# Side-chain preferences of a minibinder against a nitrate reductase heme-binding domain

A loop histidine, lodged among aromatic and aliphatic side chains, marks the binding site on the target, the cytochrome b5 heme-binding domain of *Aspergillus niger* nitrate reductase [NADPH].

Target sequence: NRIIDLQEFKKNSSDEKPWFIVNGEVYDGTAFLEGHPGGAQSIISSAGIDVSEEFLAIHTQTAKAMMPDYHIGTMD

Starting 83-residue minibinder: MTEEEKEEIEELFELGMTLIGIIISFRNGQISSPEILEILKELKEYLDEMDDDELDKEYKDKIEERADRLEEEINEKSEEESR

Predicted starting complex, target first:
């Protein structure tokens, strides 16, 4: 399990590998860059950001079961 | 869960992540209101084309409700700026 601090999170998150934080865990959003409304720009604008509040408001428990497939590490 | 159900949940997950990105971009001033409104329209059209299943319906409804609230926020902000 990779331990990631905030500066590393923001520095490593990029247009090509957009990372997000949910409940202190870091996820790779690269798979979401293709084939959806709003295009990659929306995902890229979220890169390097803690999205916990909106994520929990929108996503169901079923969505949480999918999260391990995208997990990168844990925030310090 | 069947492979078909898994694929539908993955699509909703991706749409939810897209909506989150748009919300953040709006709050940070990184995307214009006309661009956001067009993306929200496309997102809702995509949701309307998806099958309604009991599990998917709750998730679909949550995404749509948040998109509607963002649209209202944008319209309210635009009215304030036009004064």
């Amino acid at each position: 399990n990779r331990i990631i601090d905030l500066q590393e999170f923001k520095k490593n998150s990029s247009d090509e590998k957009p990372w997000f934080i949910v409940n202190g865990e870091v996820y790779d959003g690269t798979a979401f860059l293709e084939g959806h409304p709003g295009g990659a720009q929306s995902i890229i604008s979220s890169a390097g950001i803690d999205v916990s509040e909106e994520f929990l408001a929108i996503h169901t428990q079923t969505a949480k079961a999918m999260m391990p497939d995208y997990h990168i590490g844990t925030m310090d | 869960m069947t492979e078909e159900e898994k694929e539908e949940i993955e699509e909703l997950f991706e749409l939810g992540m897209t909506l989150i990105g748009i919300i953040i971009s709006f709050r940070n001033g990184q995307i214009s209101s006309p661009e956001i409104l067009e993306i929200l329209k496309e997102l809702k059209e995509y949701l309307d084309e998806m099958d309604d299943d009991e599990l998917d319906k709750e998730y679909k409804d949550k995404i749509e409700e948040r998109a509607d609230r963002l649209e209202e926020e944008i319209n309210e902000k635009s009215e304030e700026e036009s004064r």

That histidine, target His59, meets Phe13 and Met17 from binder helix 1 and Tyr59 from helix 3, while helix 2 lies against the target loop around Pro37. All structures and binding outcomes here are computed predictions, untested by experiment. Below, edited residues belong to the binder, and the partners they touch belong to the target.

## 1. p.Thr18Val and p.Lys62Arg

Thr18 in helix 1 grazes the His36 loop, and Lys62 in helix 3 brushes Ala57 through Thr60. Predicted binding is stronger, and both edits are kept. Val18 rests against His36, while Arg62 contacts Ile58 and Thr60 and hydrogen-bonds to the His59 backbone. Either the less polar valine or arginine's greater hydrogen-bonding reach could be responsible.

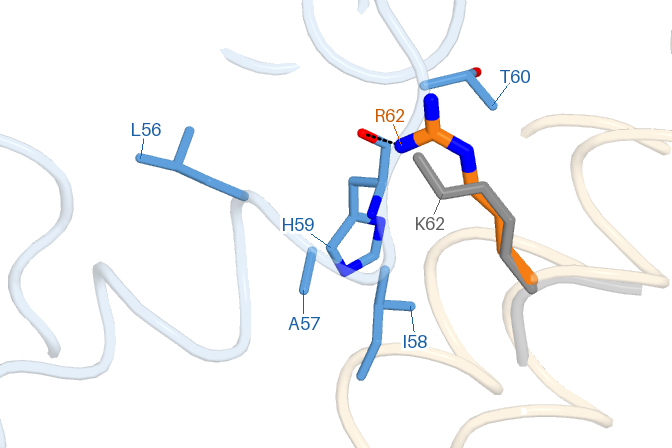
The p.Lys62Arg edit, with the old side chain gray, the new one orange and target Leu56 through Thr60 blue. These views use one predicted model apiece and draw its polar contacts as dashes; some don't hold up in repeat predictions, and the text doesn't count them.

## 2. p.Ile20Ala and p.Arg66Tyr

Ile20 in helix 1 covers Val51, Glu54, Phe55 and Ile58. Arg66 in helix 3 touches Ile58 and forms a salt bridge with Glu54. The variant brings a predicted loss and is dropped. Ala20 reaches only Glu54, and Tyr66 meets Ala57 and Ile58 without the bridge. Reduced hydrophobic coverage is a plausible cause.

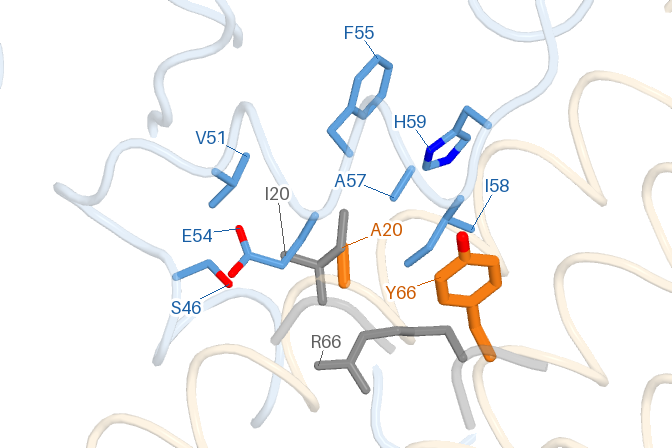
Edits p.Ile20Ala and p.Arg66Tyr beside target Val51, Glu54, Phe55 and Ile58.

## 3. p.Ile9Val, p.Glu14Gln and p.Glu58Arg

In helix 1, Ile9 touches Thr62 and Met66, while Glu14 touches Phe32 and hydrogen-bonds to His36. Glu58 in helix 3 contacts Thr60. Predicted binding is essentially unchanged, so none is kept. Val9 retains its partners, Gln14 holds only Phe32, and Arg58 has no stable contact. New bonds from binder Arg62 to the target backbone may offset the losses.

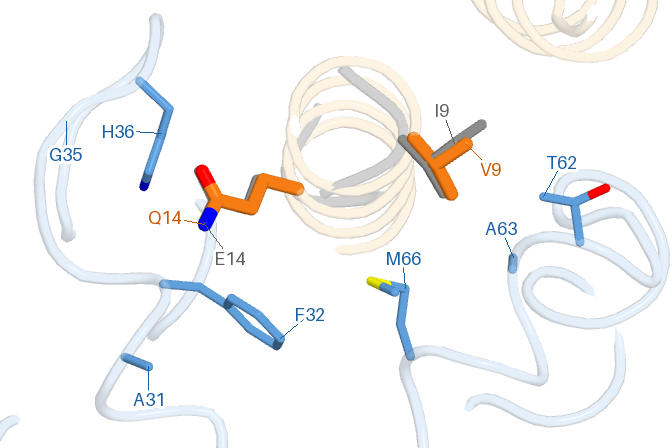
Edits p.Glu14Gln and p.Ile9Val near target Phe32, His36, Thr62 and Met66.

## 4. p.Met17Phe and p.Ile22Ala

Met17 sits among Phe20, Phe32, Phe55 and His59, while Ile22, also in helix 1, skims Ser42. This variant is expected to be a weaker binder and is discarded. Its placement is too uncertain to assign contacts. A rigid ring may fit the aromatic pocket less well than flexible methionine, although the alanine could also matter.

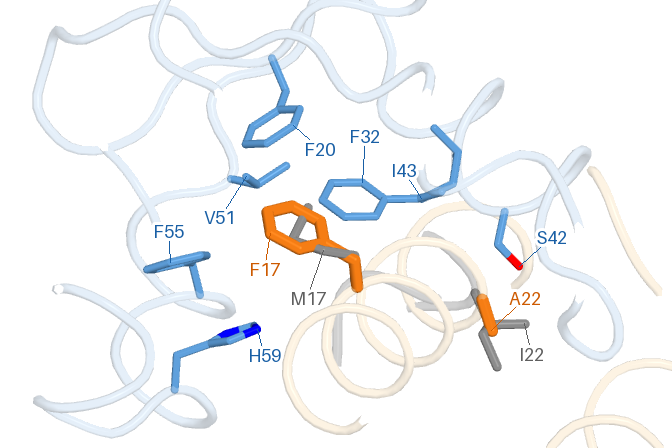
Edits p.Met17Phe and p.Ile22Ala with target Phe20, Phe32, Ser42 and Phe55.

## 5. p.Ile20Trp and p.Ile24Arg

Ile20 occupies the Val51 patch, and Ile24, a turn further along, touches Ser46 and Ile49. The predicted loss is large, and neither edit is kept. No reliable bound arrangement emerges. A bulky indole and a long charged side chain may overcrowd this partly nonpolar surface.

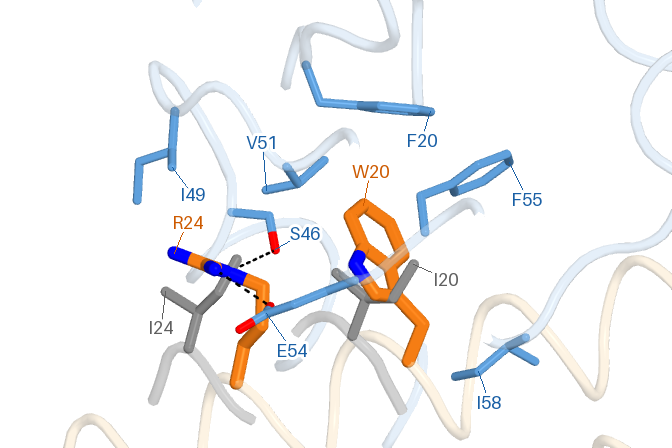
Edits p.Ile20Trp and p.Ile24Arg with target Ser46, Ile49, Val51 and Phe55.

## 6. p.Glu42Met and p.Glu58Asn

Glu42 in helix 2 leans on Pro37, and Glu58 on Thr60. The predicted effect is neutral, leaving the best design so far in place. Met42 still meets Pro37, whereas Asn58 only grazes Thr60. Neither negative charge appears essential.

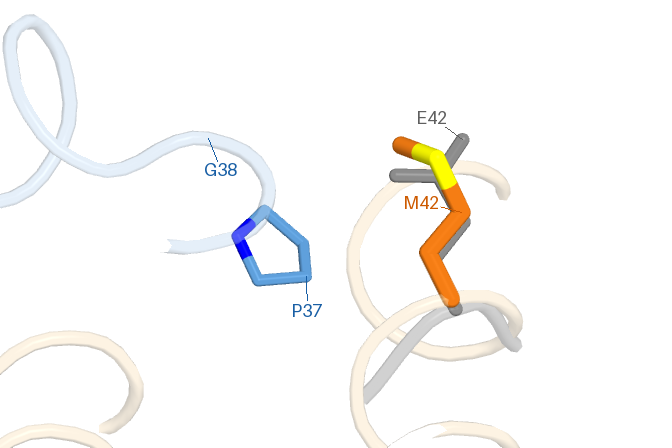
The p.Glu42Met edit beside target Pro37 and Gly38.

## 7. p.Ile20Val, p.Glu35Gln and p.Ile39Asn

Ile20 contacts Val51, Glu54, Phe55 and Ile58. In helix 2, Glu35 has no regular partner and Ile39 covers Pro37 and Gly38. A predicted gain carries all three edits forward. Val20 keeps Val51 and Glu54, Gln35 stays free, and Asn39 hardly reaches the target. Binder Phe13 gains Ala63 and Met66, and binder Leu15 gains His36, although the Arg66 salt bridge disappears. Smaller side chains may let helix 1 settle more favorably.

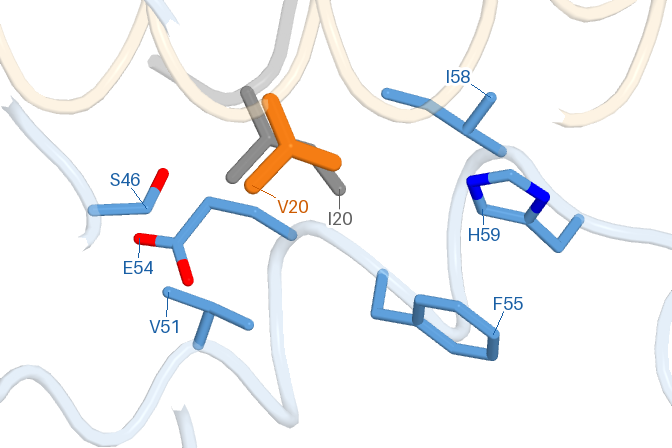
The p.Ile20Val edit near target Val51, Glu54, Phe55 and Ile58.

## 8. p.Ile23Leu and p.Arg66Lys

Ile23 in helix 1 only brushes Glu54 and Ile58, and Arg66 rests on Ile58. The predicted effect is positive, and both edits stay. Leu23 packs against Glu54 and Ile58, Lys66 against Ala57 and Ile58, and binder Val20 now reaches Ile58 too. Better enclosure of this hydrophobic target residue probably helps.

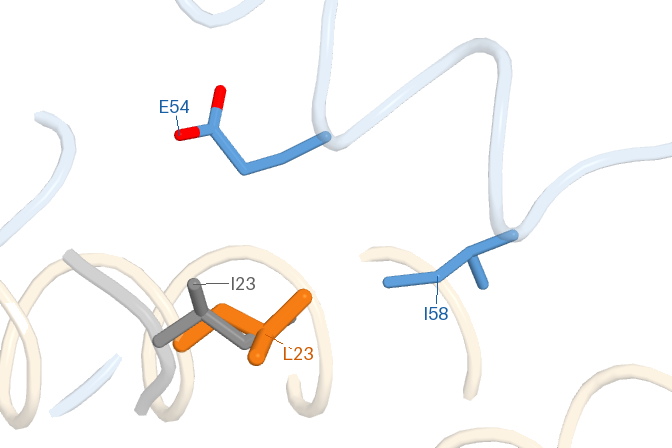
The p.Ile23Leu edit beside target Glu54 and Ile58.

## 9. p.Leu15Tyr, p.Asn39Glu and p.Tyr59Phe

Leu15 in helix 1 touches His36, and Asn39 skims Gly38 and Ser42. Tyr59 hydrogen-bonds to His59 and contacts Thr60, Thr62 and Ala63. Predicted binding is weaker, so the edits are dropped. Tyr15 shifts to Pro37 and Glu39 bonds to Ser42, but Phe59 loses Thr62 and the histidine bond. The missing hydroxyl may outweigh the additions.

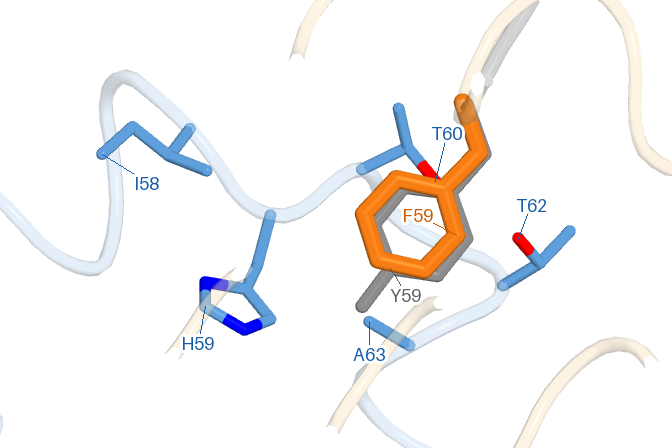
The p.Tyr59Phe edit with target His59, Thr60, Thr62 and Ala63.

## 10. p.Ile24Phe and p.Glu42Leu

Ile24 now touches Ser45, Ile49, Val51 and Glu54, while Glu42 meets Pro37. The result is a predicted loss, and neither edit is retained. Phe24 trades Ser45 for Ser46, Leu42 keeps Pro37, and binder Gln30 loses its bond to Ser45. Since position 42 tolerates methionine, the bulky ring at 24 seems the likelier cause.

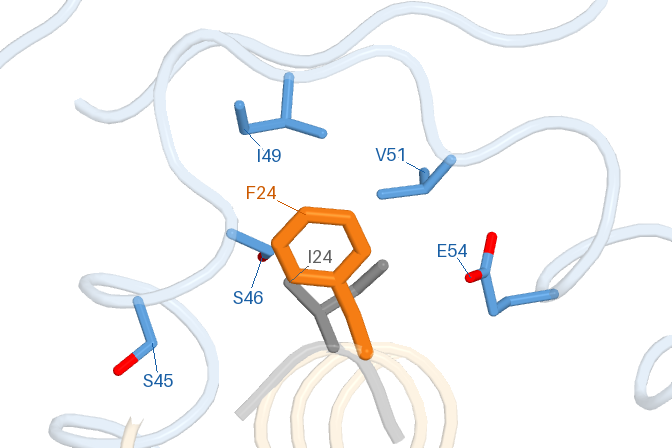
The p.Ile24Phe edit near target Ser45, Ser46, Ile49 and Val51.

## 11. p.Ile22Val and p.Gln30Arg

Ile22 grazes Ser42, and Gln30, in the loop after helix 1, hydrogen-bonds to Ser45. Predicted binding stays about level, and the edits are not adopted. Val22 remains peripheral and Arg30 merely brushes Ser45, suggesting that this hydrogen bond contributes little.

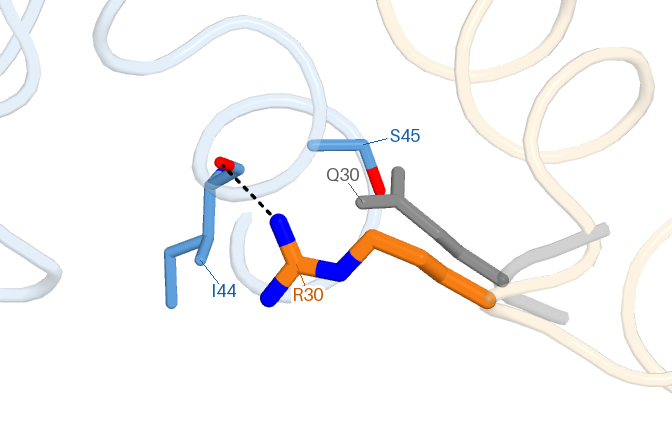
The p.Gln30Arg edit beside target Ile44 and Ser45.

## 12. p.Glu14Arg and p.Gly21Met

Glu14 contacts Phe32 and bonds to His36, while Gly21 in helix 1 lightly meets Ser42, Ser45 and Ser46. The predicted effect is negative, and the variant is set aside. Arg14 keeps only Phe32. Met21 reaches Phe20 and Ile43, but binder Val18, Ile24 and Ser25 lose contacts. The added bulk may lever the helix away, and the charge reversal may also cost.

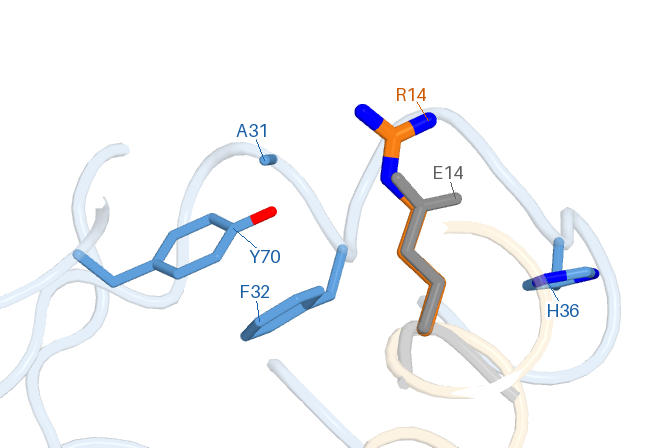
The p.Glu14Arg edit with target Phe32, His36 and Tyr70.

## 13. p.Glu11Leu and p.Glu42Gln

Glu11 in helix 1 skims His36, and Glu42 lies against Pro37. With no appreciable predicted change, the best design so far stands. Leu11 finds no lasting partner and Gln42 preserves the proline contact, which apparently depends more on the side chain's carbon atoms than on charge.

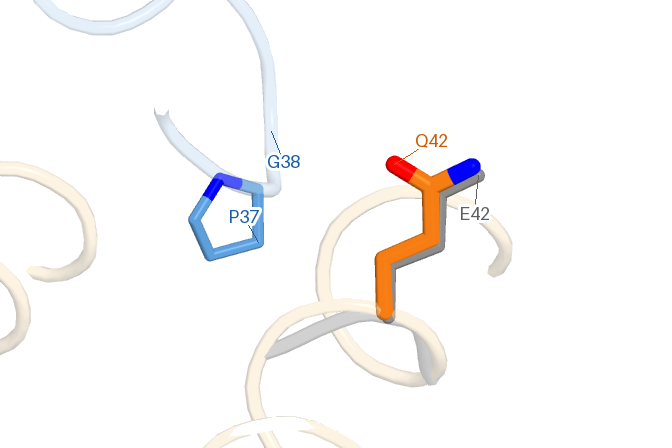
The p.Glu42Gln edit beside target Pro37 and Gly38.

## 14. p.Glu14Ser, p.Tyr46Asp and p.Tyr59Ile

Glu14 and helix 2's Tyr46 both touch His36, while Tyr59 bonds to His59. Predicted binding is much weaker, and all three edits are discarded. Ser14 scarcely reaches its partners and Ile59 retains only Thr62, although Asp46 bonds to His36. Binder Glu10 also approaches the like-charged target Asp69. Poorer packing around the histidines, perhaps with this repulsion, may explain the loss.

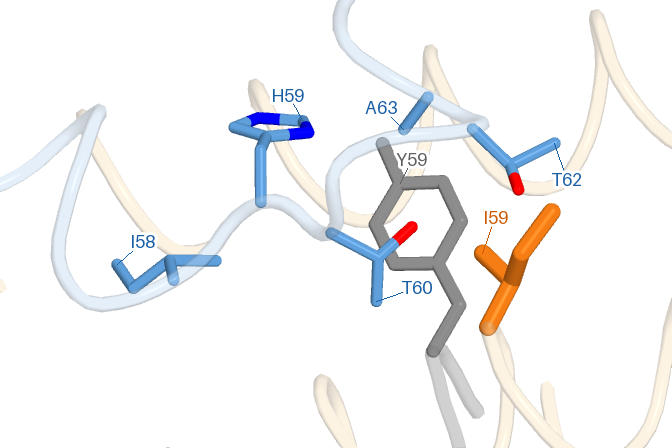
The p.Tyr59Ile edit near target His59, Thr60, Thr62 and Ala63.

## 15. p.Ile22Met and p.Ser25Ala

In helix 1, Ile22 brushes Ser42 and Ser25 hydrogen-bonds to Ser45. The variant is expected to be a stronger binder and becomes the best design so far. Both new residues touch the target only lightly. Binder Val18 gains Ile43, while the Ser45 hydrogen bonds vanish. The contacts do not readily explain the gain, though methionine and alanine both favor helices.

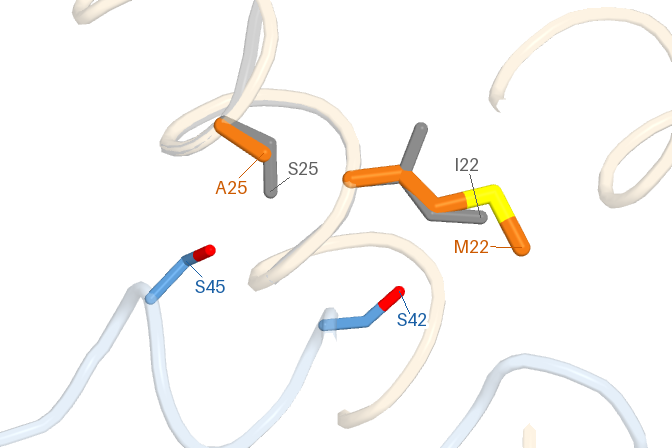
Edits p.Ser25Ala and p.Ile22Met beside target Ser42 and Ser45.

## 16. p.Phe13Trp, p.Glu14Arg and p.Ala25Gly

Phe13 nestles among Phe32, Phe55, His59, Ala63, Met66, Met67 and Tyr70. Glu14 touches Phe32 and bonds to His36, and Ala25 grazes Ser45. A large predicted loss follows, and the edits are dropped. Trp13 adds hydrogen bonds involving backbone atoms but loses Met66, Arg14 loses His36, and Gly25 remains marginal. Binder Val18 and Val20 also shed contacts. Pocket crowding, charge reversal and a more flexible helix could each contribute.

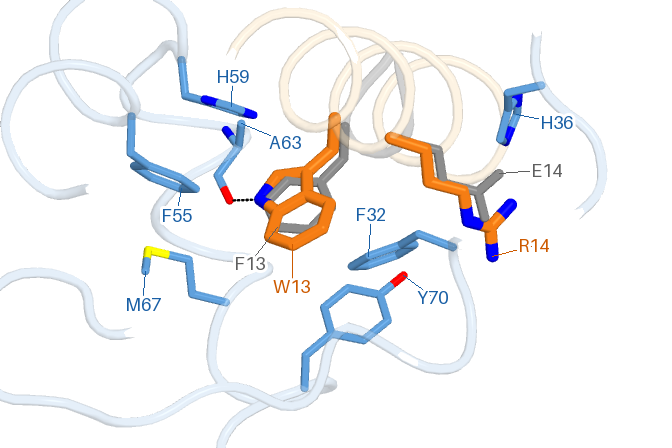
Edits p.Phe13Trp and p.Glu14Arg with target Phe32, His36, Phe55 and His59.

## What the target wants from a binder

The overall best is variant 15, which also carries the edits of variants 1, 7 and 8. Its interface is modelled with confidence, and its predicted binding is far stronger than the starting design's.

Final sequence: MTEEEKEEIEELFELGMVLVGMLIAFRNGQISSPQILENLKELKEYLDEMDDDELDKEYKDRIEEKADRLEEEINEKSEEESR

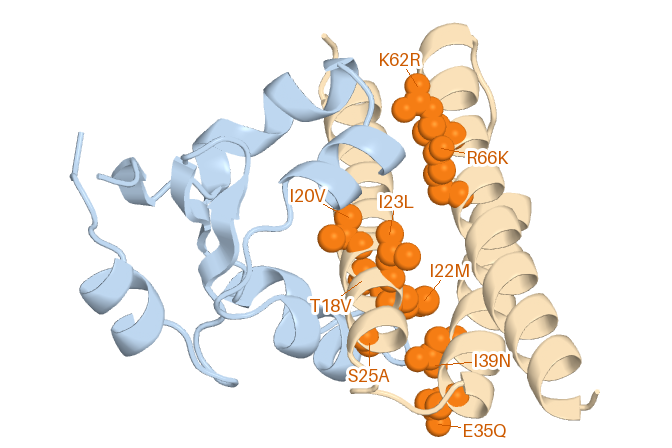
The final complex, with the target pale blue, the binder pale orange and side chains that differ from the start as orange spheres.

The predictions favor a binder helix that places Phe13 and Met17 in the target's aromatic pocket, with Glu14 and Tyr59 hydrogen-bonding to target His36 and His59, respectively. Around this core they prefer modest aliphatic side chains at binder positions 18, 20, 23 and 24, long basic ones at 62 and 66 beside target Ile58, and helix formers at 22 and 25. Binder positions 30, 42 and 58 appear permissive.

The predictions disfavor added bulk at binder positions 13, 17, 20, 21 and 24, alanine at 20, arginine or serine at 14, and replacement of Tyr59. Every variant combines edits, so these assignments are inferences. Overall, the models favor a closely seated helix over extra hydrogen bonds at the rim.